# Designing a minibinder for an AraC family regulator

The target is an AraC family transcriptional regulator from Lachnospiraceae.

Target sequence: MPDLTKHNIPVAVINIIEWIRLYYNQPLTVQELAEMFGYNPTYLSSLFKKYTGYPLINYINRTRIAISKNLLINDITLKVRTIGKLCGFQDEKLFMKVFKKIEGITPTQYRDTFSHKHMNR

Starting binder: EVKNMSRRELRRLIFRLNGAAFALAAAAMLSEEERNPPGYRGFSEKEIRARERAGRRAMRLLRLLD

Predicted complex (target, then binder):
């Protein structure tokens, strides 16, 4: 999540972040968000990167991964592929790839490492 | 027509209609300087009215899920 206290972040970026937080599990594309908010897609992605540090598509994916981490450790009965779907990933392979890219380990490894620590607390 | 929609189809329609209305409300919050960049097109008068109607329709359709 970006640090919204860091700069005078444009209202547009704040509103789109809010939309992503509410609807991360829906189909979200850069093209559709740009059309929805009245922007050129390339401009919007660049604006988002300038103020959040991430291109818009990467921000969406990071939001989804942050949610999945909570599900992995708090709902140990949920299957990994179900968690990916609940977070808005189109398929399990994409979820696994994006998760490992961001976290450095697989969702299963994450669960095994942090569920035991969570449960022991 | 609406009465023939599945709940999933209805939720997706509501999502799109809410998006149109949300983005219009967000545009109203922009400063004058934020409305001038070359990458911002904004909305025509026709689009504004369509998005207002979308918001009202989304609220009506939401009752069908409750």
């Amino acid at each position: 999540m970006p640090d919204l206290t860091k700069h005078n972040i444009p209202v547009a970026v704040i509103n789109i972040i809010e939309w992503i937080r509410l609807y991360y599990n829906q189909p979200l594309t850069v093209q559709e968000l740009a059309e929805m908010f009245g922007y050129n897609p390339t401009y919007l992605s660049s604006l988002f990167k300038k103020y959040t540090g991430y291109p818009l598509i990467n921000y969406i994916n990071r939001t989804r991964i942050a949610i999945s981490k909570n599900l992995l450790i708090n709902d140990i009965t949920l299957k990994v592929r179900t968690i990916g779907k609940l977070c808005g990933f189109q398929d399990e392979k994409l979820f696994m790839k994006v998760f490992k890219k961001i976290e450095g380990i697989t969702p299963t490894q994450y669960r095994d490492t942090f569920s035991h620590k969570h449960m022991n607390r | 027509e609406v009465k023939n929609m599945s709940r999933r189809e209805l939720r997706r329609l509501i999502f799109r209609l809410n998006g149109a209305a949300f983005a219009l409300a967000a545009a109203a919050m922009l400063s004058e300087e934020e409305r001038n960049p070359p990458g911002y097109r904004g909305f025509s008068e026709k689009e504004i009215r369509a998005r207002e109607r979308a918001g009202r329709r989304a609220m009506r359709l939401l009752r069908l899920l409750d």

All structures and outcomes here are computed predictions; none has been measured.

## The binder's loop and first helix

Problem: In the binder's loop, Arg41 shares a backbone hydrogen bond with the target's Gly38. Claim: Arg41 to Pro makes a better predicted binder. Agree or disagree?

Solution: Disagree; it is predicted to bind far worse, with no reliable placement on the target. Proline lacks an amide hydrogen and restricts the backbone, which may disrupt the pairing. The starting design remains the parent, the best so far, on which each round builds.

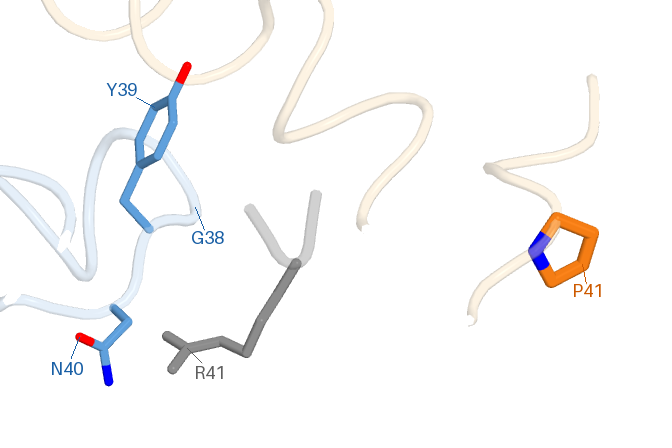
Arg41 to Pro, overlaid on the parent's pose, with the old side chain gray, the new one orange and target Gly38, Tyr39 and Asn40 blue. In every panel, a dashed line is a polar contact in that particular model; only those that persist from model to model count as bonds in the text.

Problem: In the binder's first helix, Asn18 grazes target Trp19 and Tyr23, while Gly19 grazes target Trp19 and Met36. Would Asn18 to Phe with Gly19 to Leu tighten or loosen the modelled grip?

Solution: Loosen it greatly, leaving no dependable complex. Two bulky groups may crowd this face, though neither replacement is tested alone.

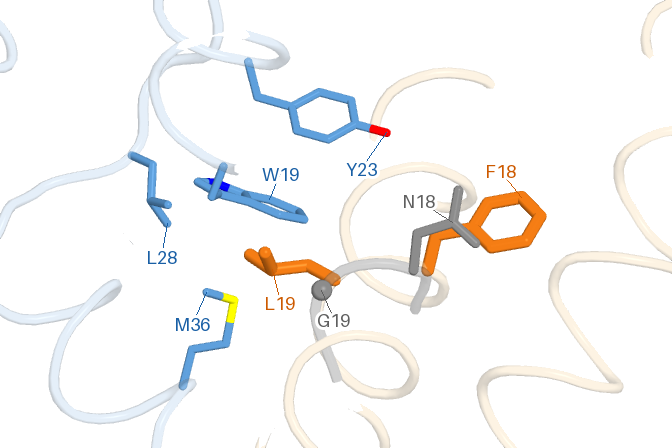
Asn18 to Phe and Gly19 to Leu, beside target Trp19, Tyr23, Leu28 and Met36.

Problem: The binder's Phe15 nestles among target Trp19, Tyr23, Gln26 and Leu28. Which way does Phe15 to Met shift predicted affinity?

Solution: Sharply downward, and the binding arrangement becomes uncertain. Flexible methionine probably cannot stand in for a flat ring among these aromatic neighbours.

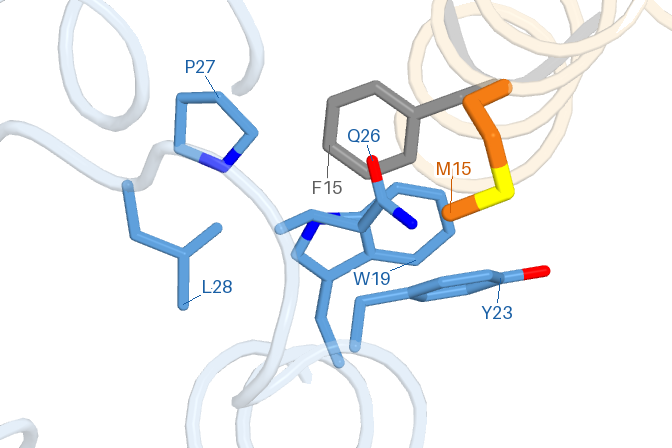
Phe15 to Met, overlaid on the parent's pose, with target Trp19, Tyr23, Gln26 and Leu28.

Problem: The binder's Ala26 rests against target Asn15 and Phe37. Claim: Ala26 to Met improves predicted binding. Agree or disagree?

Solution: Disagree; predicted binding is far worse. Methionine keeps the contact with target Asn15 but loses Phe37, suggesting that it is too long for the space.

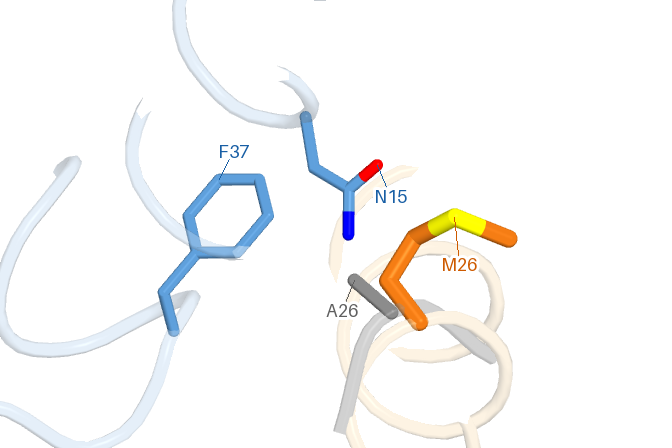
Ala26 to Met, beside target Asn15 and Phe37.

## The target's stretch from Met36 to Tyr39

Problem: The binder's loop residue Tyr40 lies against target Gly38 and Tyr39, and Arg51, in its third helix, hydrogen-bonds to the backbone of target Met36. Would Tyr40 to Phe with Arg51 to Lys tighten or loosen the predicted grip?

Solution: Loosen it severely, with no trustworthy placement. Lysine retains the charge but may not reach the backbone; the lost tyrosine hydroxyl could also matter.

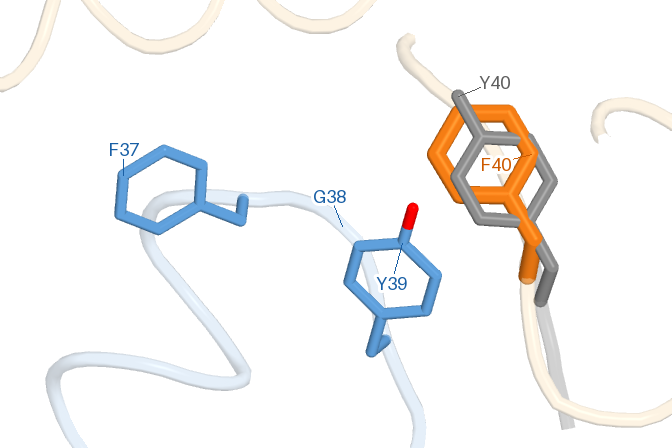
Tyr40 to Phe, beside target Phe37, Gly38 and Tyr39.

Problem: Consider the binder's Arg51 alone, with its bond to target Met36. In which direction does Arg51 to Ile move computed affinity?

Solution: Steeply downward, and no convincing complex emerges. Isoleucine's side chain cannot donate a hydrogen bond, so an anchor is probably lost.

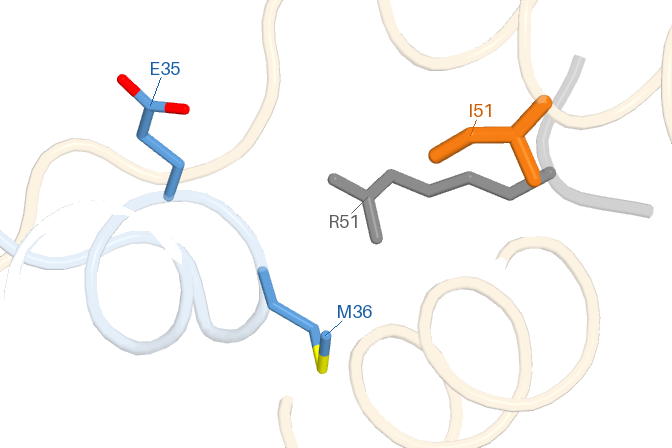
Arg51 to Ile, near target Glu35 and Met36.

Problem: Claim: Arg51 to Gly, at that same contact with target Met36, gives a better predicted binder. Agree or disagree?

Solution: Disagree; it is expected to bind far worse, and its position is unresolved. Glycine may destabilize the helix, but the missing hydrogen bond would explain both this result and isoleucine's.

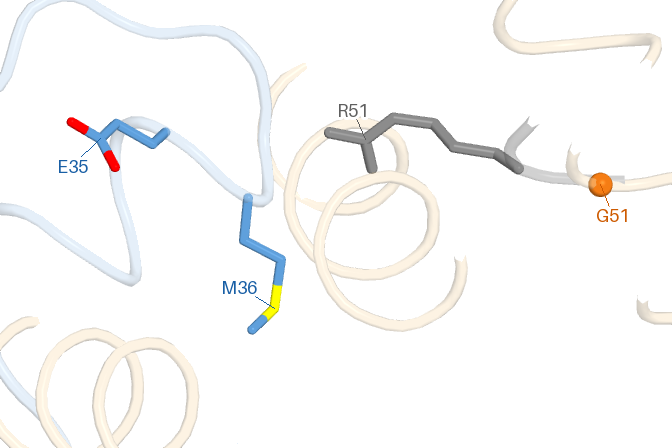
Arg51 to Gly, overlaid on the parent's pose, near target Glu35 and Met36.

## The rim, the aromatic centre and the loop

Problem: In the binder's first helix, Arg12 has no lasting target contact, and Asn18 brushes target Trp19 and Tyr23. Would Arg12 to Tyr with Asn18 to Lys tighten or loosen the modelled grip?

Solution: Tighten it, and this variant becomes the parent. Tyr12 settles against target Pro27, while Lys18 still only brushes the same neighbours. Aromatic rings pair well with proline, a plausible source of the gain, although the two replacements are not separated.

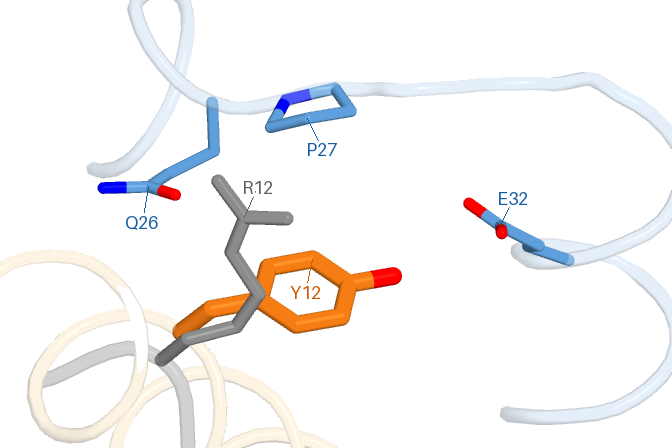
Arg12 to Tyr, beside target Gln26, Pro27 and Glu32.

Problem: In this parent, Arg41 leans on target Gly38, pairs with its backbone, and also hydrogen-bonds to the backbone of target Glu35. Which way does Arg41 to Lys shift predicted affinity?

Solution: Far downward, with no settled binding mode. Positive charge seems insufficient; arginine's reach and branched hydrogen-bonding tip may be what counts.

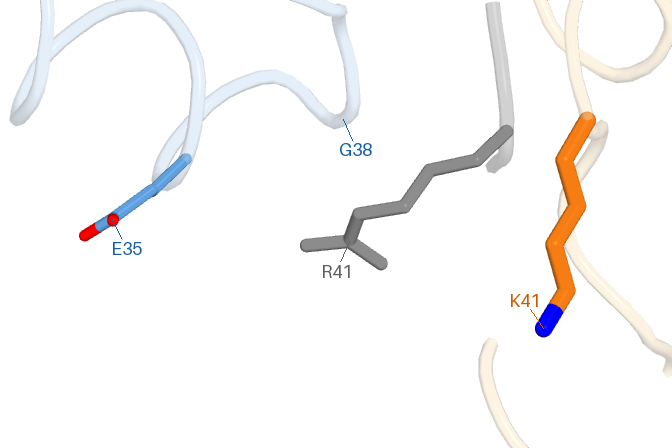
Arg41 to Lys, overlaid on the parent's pose, with target Glu35 and Gly38.

Problem: The binder's Ala20 skims target Met36, and its Phe22 sits among target Asn15, Glu18, Trp19 and Phe37. Claim: Ala20 to Leu with Phe22 to Asp strengthens predicted binding. Agree or disagree?

Solution: Disagree; predicted binding is far weaker, and the binder cannot be placed reliably. Aspartate likely sacrifices aromatic packing and repels target Glu18, while leucine may add crowding.

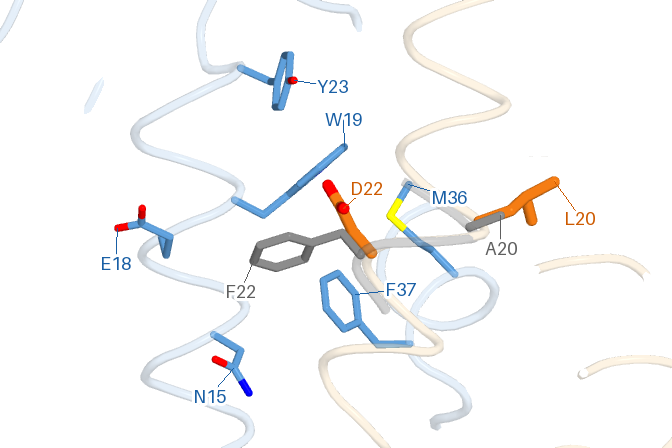
Ala20 to Leu and Phe22 to Asp, overlaid on the parent's pose, with target Glu18, Trp19, Met36 and Phe37.

Problem: The binder's Phe22 occupies that same patch, and its Arg41 engages target Glu35 and Gly38. Would Phe22 to Leu with Arg41 to Met tighten or loosen the computed grip?

Solution: Loosen it greatly, leaving the complex ill defined. Leucine offers less surface and methionine lacks arginine's polar tip; either could be responsible.

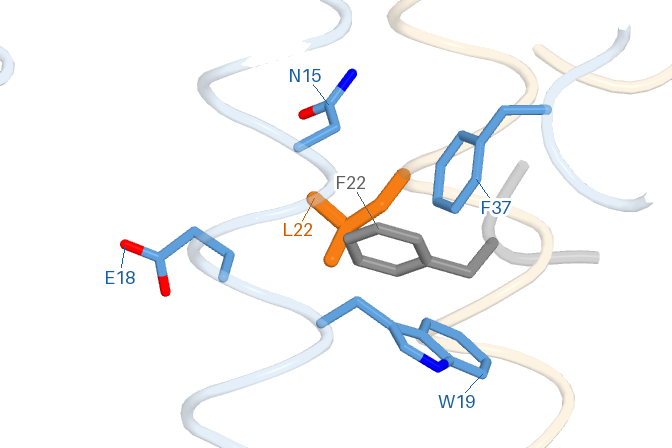
Phe22 to Leu, among target Asn15, Glu18, Trp19 and Phe37.

Problem: The binder's Lys18 makes glancing contact with target Trp19 and Tyr23. Which way does Lys18 to Val move predicted affinity?

Solution: Neither way; it is likely about unchanged, so the parent keeps lysine. Valine sits more firmly against target Trp19, but its poorer fit to a helical backbone may offset that.

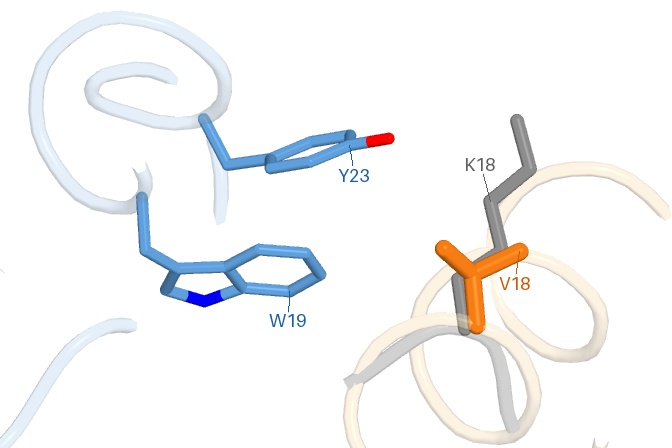
Lys18 to Val, beside target Trp19 and Tyr23.

Problem: The binder's Phe15 contacts target Trp19, Tyr23, Gln26 and Leu28, and its Leu30, just past the first helix, meets target Ala12. Claim: Phe15 to His with Leu30 to Trp improves modelled binding. Agree or disagree?

Solution: Disagree; modelled binding is far worse, without a credible bound arrangement. Histidine may be too polar for this patch, or tryptophan too large for its site.

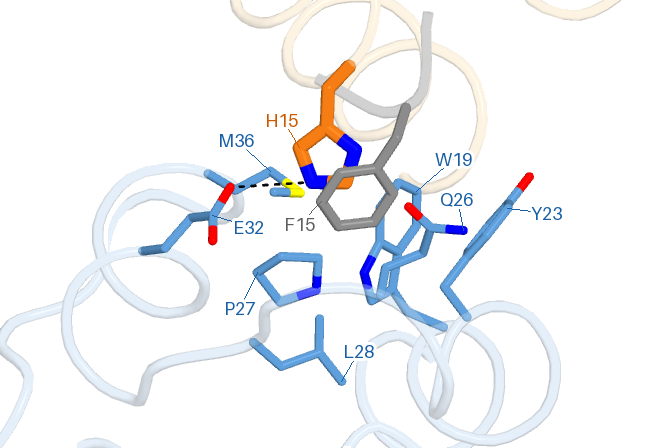
Phe15 to His, among target Trp19, Tyr23, Gln26 and Leu28.

Problem: The binder's Phe22 touches target Asn15, Glu18, Trp19 and Phe37, and its Met29 touches target Val11. Would Phe22 to His with Met29 to Arg tighten or loosen the predicted grip?

Solution: Loosen it. His22 retains only target Trp19 and Phe37, while Arg29 trades target Val11 for a hydrogen bond to Asn15. That bond apparently does not repay the lost nonpolar contact.

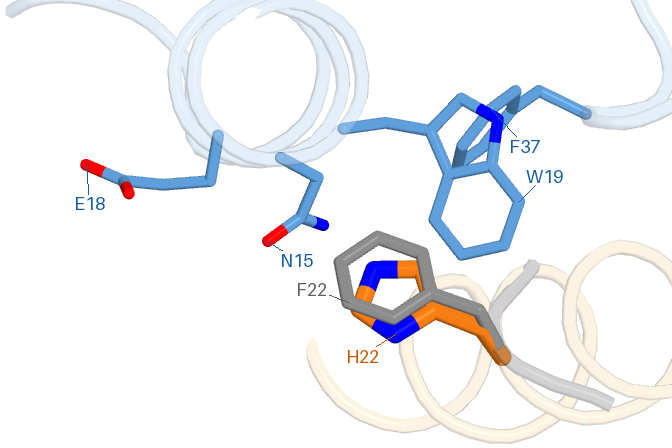
Phe22 to His, among target Asn15, Glu18, Trp19 and Phe37.

Problem: The binder's Tyr12 covers target Pro27, and its Phe22 fills the patch around target Trp19 and Phe37. Where does Tyr12 to Leu with Phe22 to Tyr send expected affinity?

Solution: Far downward, with no clear placement. The added hydroxyl may not fit, and leucine may cover proline less well; this round cannot distinguish the two.

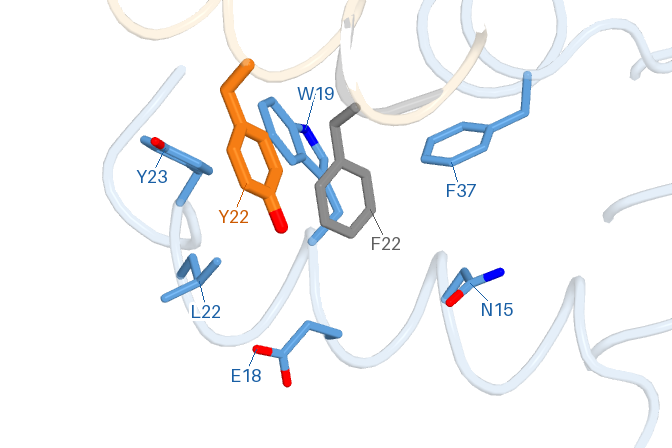
Phe22 to Tyr, overlaid on the parent's pose, with target Asn15, Glu18, Trp19, Leu22 and Phe37.

## Around the target's Phe37, Gly38 and Tyr43

Problem: The binder's loop residue Pro37 rests on target Tyr43. Claim: Pro37 to Ala makes a better predicted binder. Agree or disagree?

Solution: Agree; it is predicted to bind better and becomes the parent. Ala37 only grazes target Tyr43, but Glu34, in the binder's second helix, gains contact with target Pro10. A less constrained loop may let that helix settle closer.

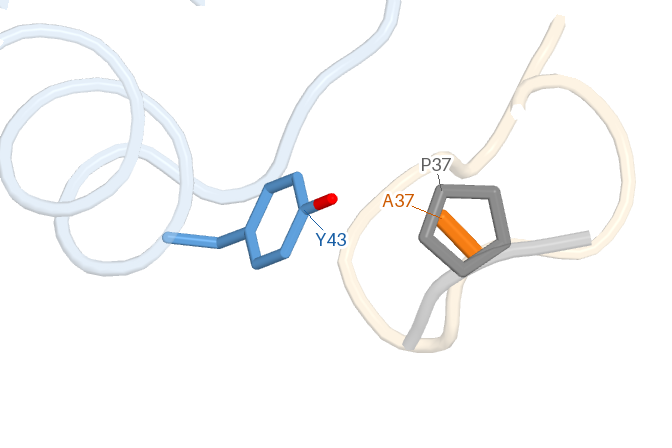
Pro37 to Ala, beside target Tyr43.

Problem: The binder's Ala26 meets target Asn15 and Phe37, and its Gly42 shares a backbone hydrogen bond with target Gly38. Would Ala26 to Val with Gly42 to Pro tighten or loosen the modelled grip?

Solution: Tighten it, and both replacements carry forward. Val26 keeps both neighbours, Pro42 has no persistent contact, and binder Arg41 stops leaning on target Gly38 while keeping their backbone bond. These contacts do not explain the gain. Compact valine may fit where methionine does not, or proline may steady the loop.

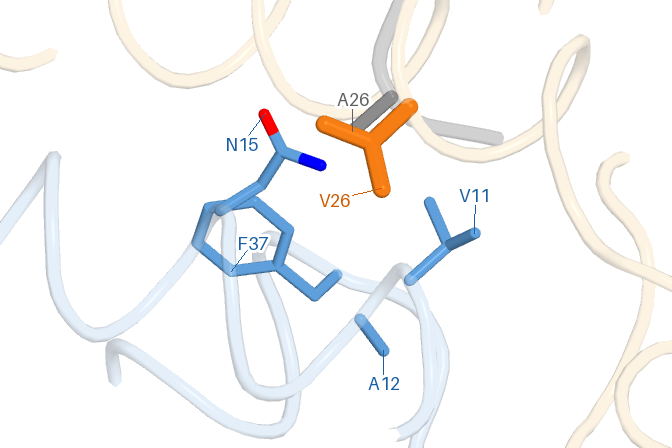
Ala26 to Val, near target Val11, Ala12, Asn15 and Phe37.

Problem: The binder's Phe22 now touches target Asn15, Trp19 and Phe37, and its Arg41 pairs with the backbone of target Gly38. Which way does Phe22 to Ile with Arg41 to Tyr shift predicted affinity?

Solution: Sharply downward, with no dependable complex, so the parent stands. Losing the flat ring, losing arginine or both may be the cause.

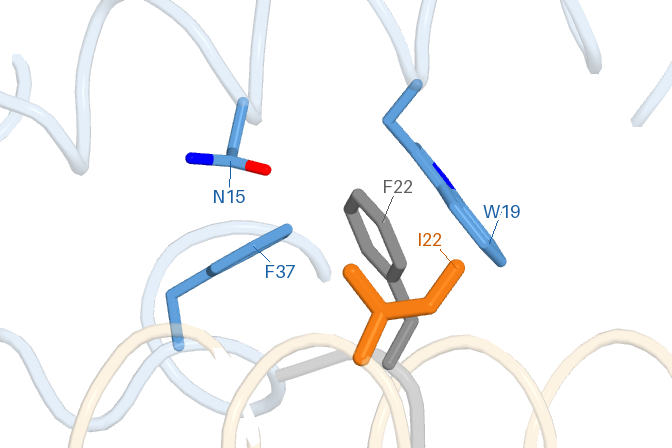
Phe22 to Ile, among target Asn15, Trp19 and Phe37.

## The whole interface

The best design carries Arg12 to Tyr, Asn18 to Lys, Ala26 to Val, Pro37 to Ala and Gly42 to Pro. It is predicted to bind far better than the start, with a confidently modelled interface.

Best binder: EVKNMSRRELRYLIFRLKGAAFALAVAAMLSEEERNAPGYRPFSEKEIRARERAGRRAMRLLRLLD

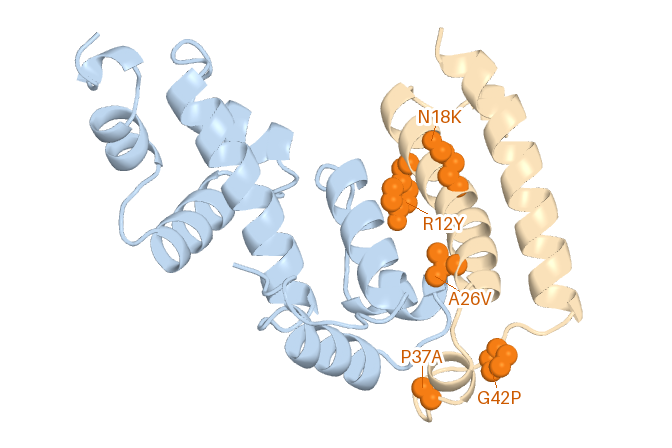
The final complex, with the target pale blue, the binder pale orange and side chains that differ from the start as orange spheres.

What does this target want? The predictions favor a binder helix with phenylalanine at 15, against target Trp19, Tyr23, Gln26 and Leu28, and at 22, against target Asn15, Trp19 and Phe37. Every alternative tried fares worse, though Phe22 is never replaced alone. Compact binder residues, Ala23 and Val26, also meet target Phe37. At the rim, the favored Tyr12 covers target Pro27 and hydrogen-bonds to Glu32. Binder position 18 accepts lysine or valine, with lysine ultimately bonding to target Tyr23.

The predictions also favor hydrogen bonds to the target's backbone: binder Glu34 to target Val11 and Ala12, binder Arg51 to target Glu35 and Met36, and the binder's backbone at Gly39 and Arg41 to target Asn40 and Gly38, respectively. They favor keeping arginine at binder positions 41 and 51, and alanine over proline at 37. They argue against methionine at 26, bulk at 18 and 19 together, and polar substitutes for either phenylalanine.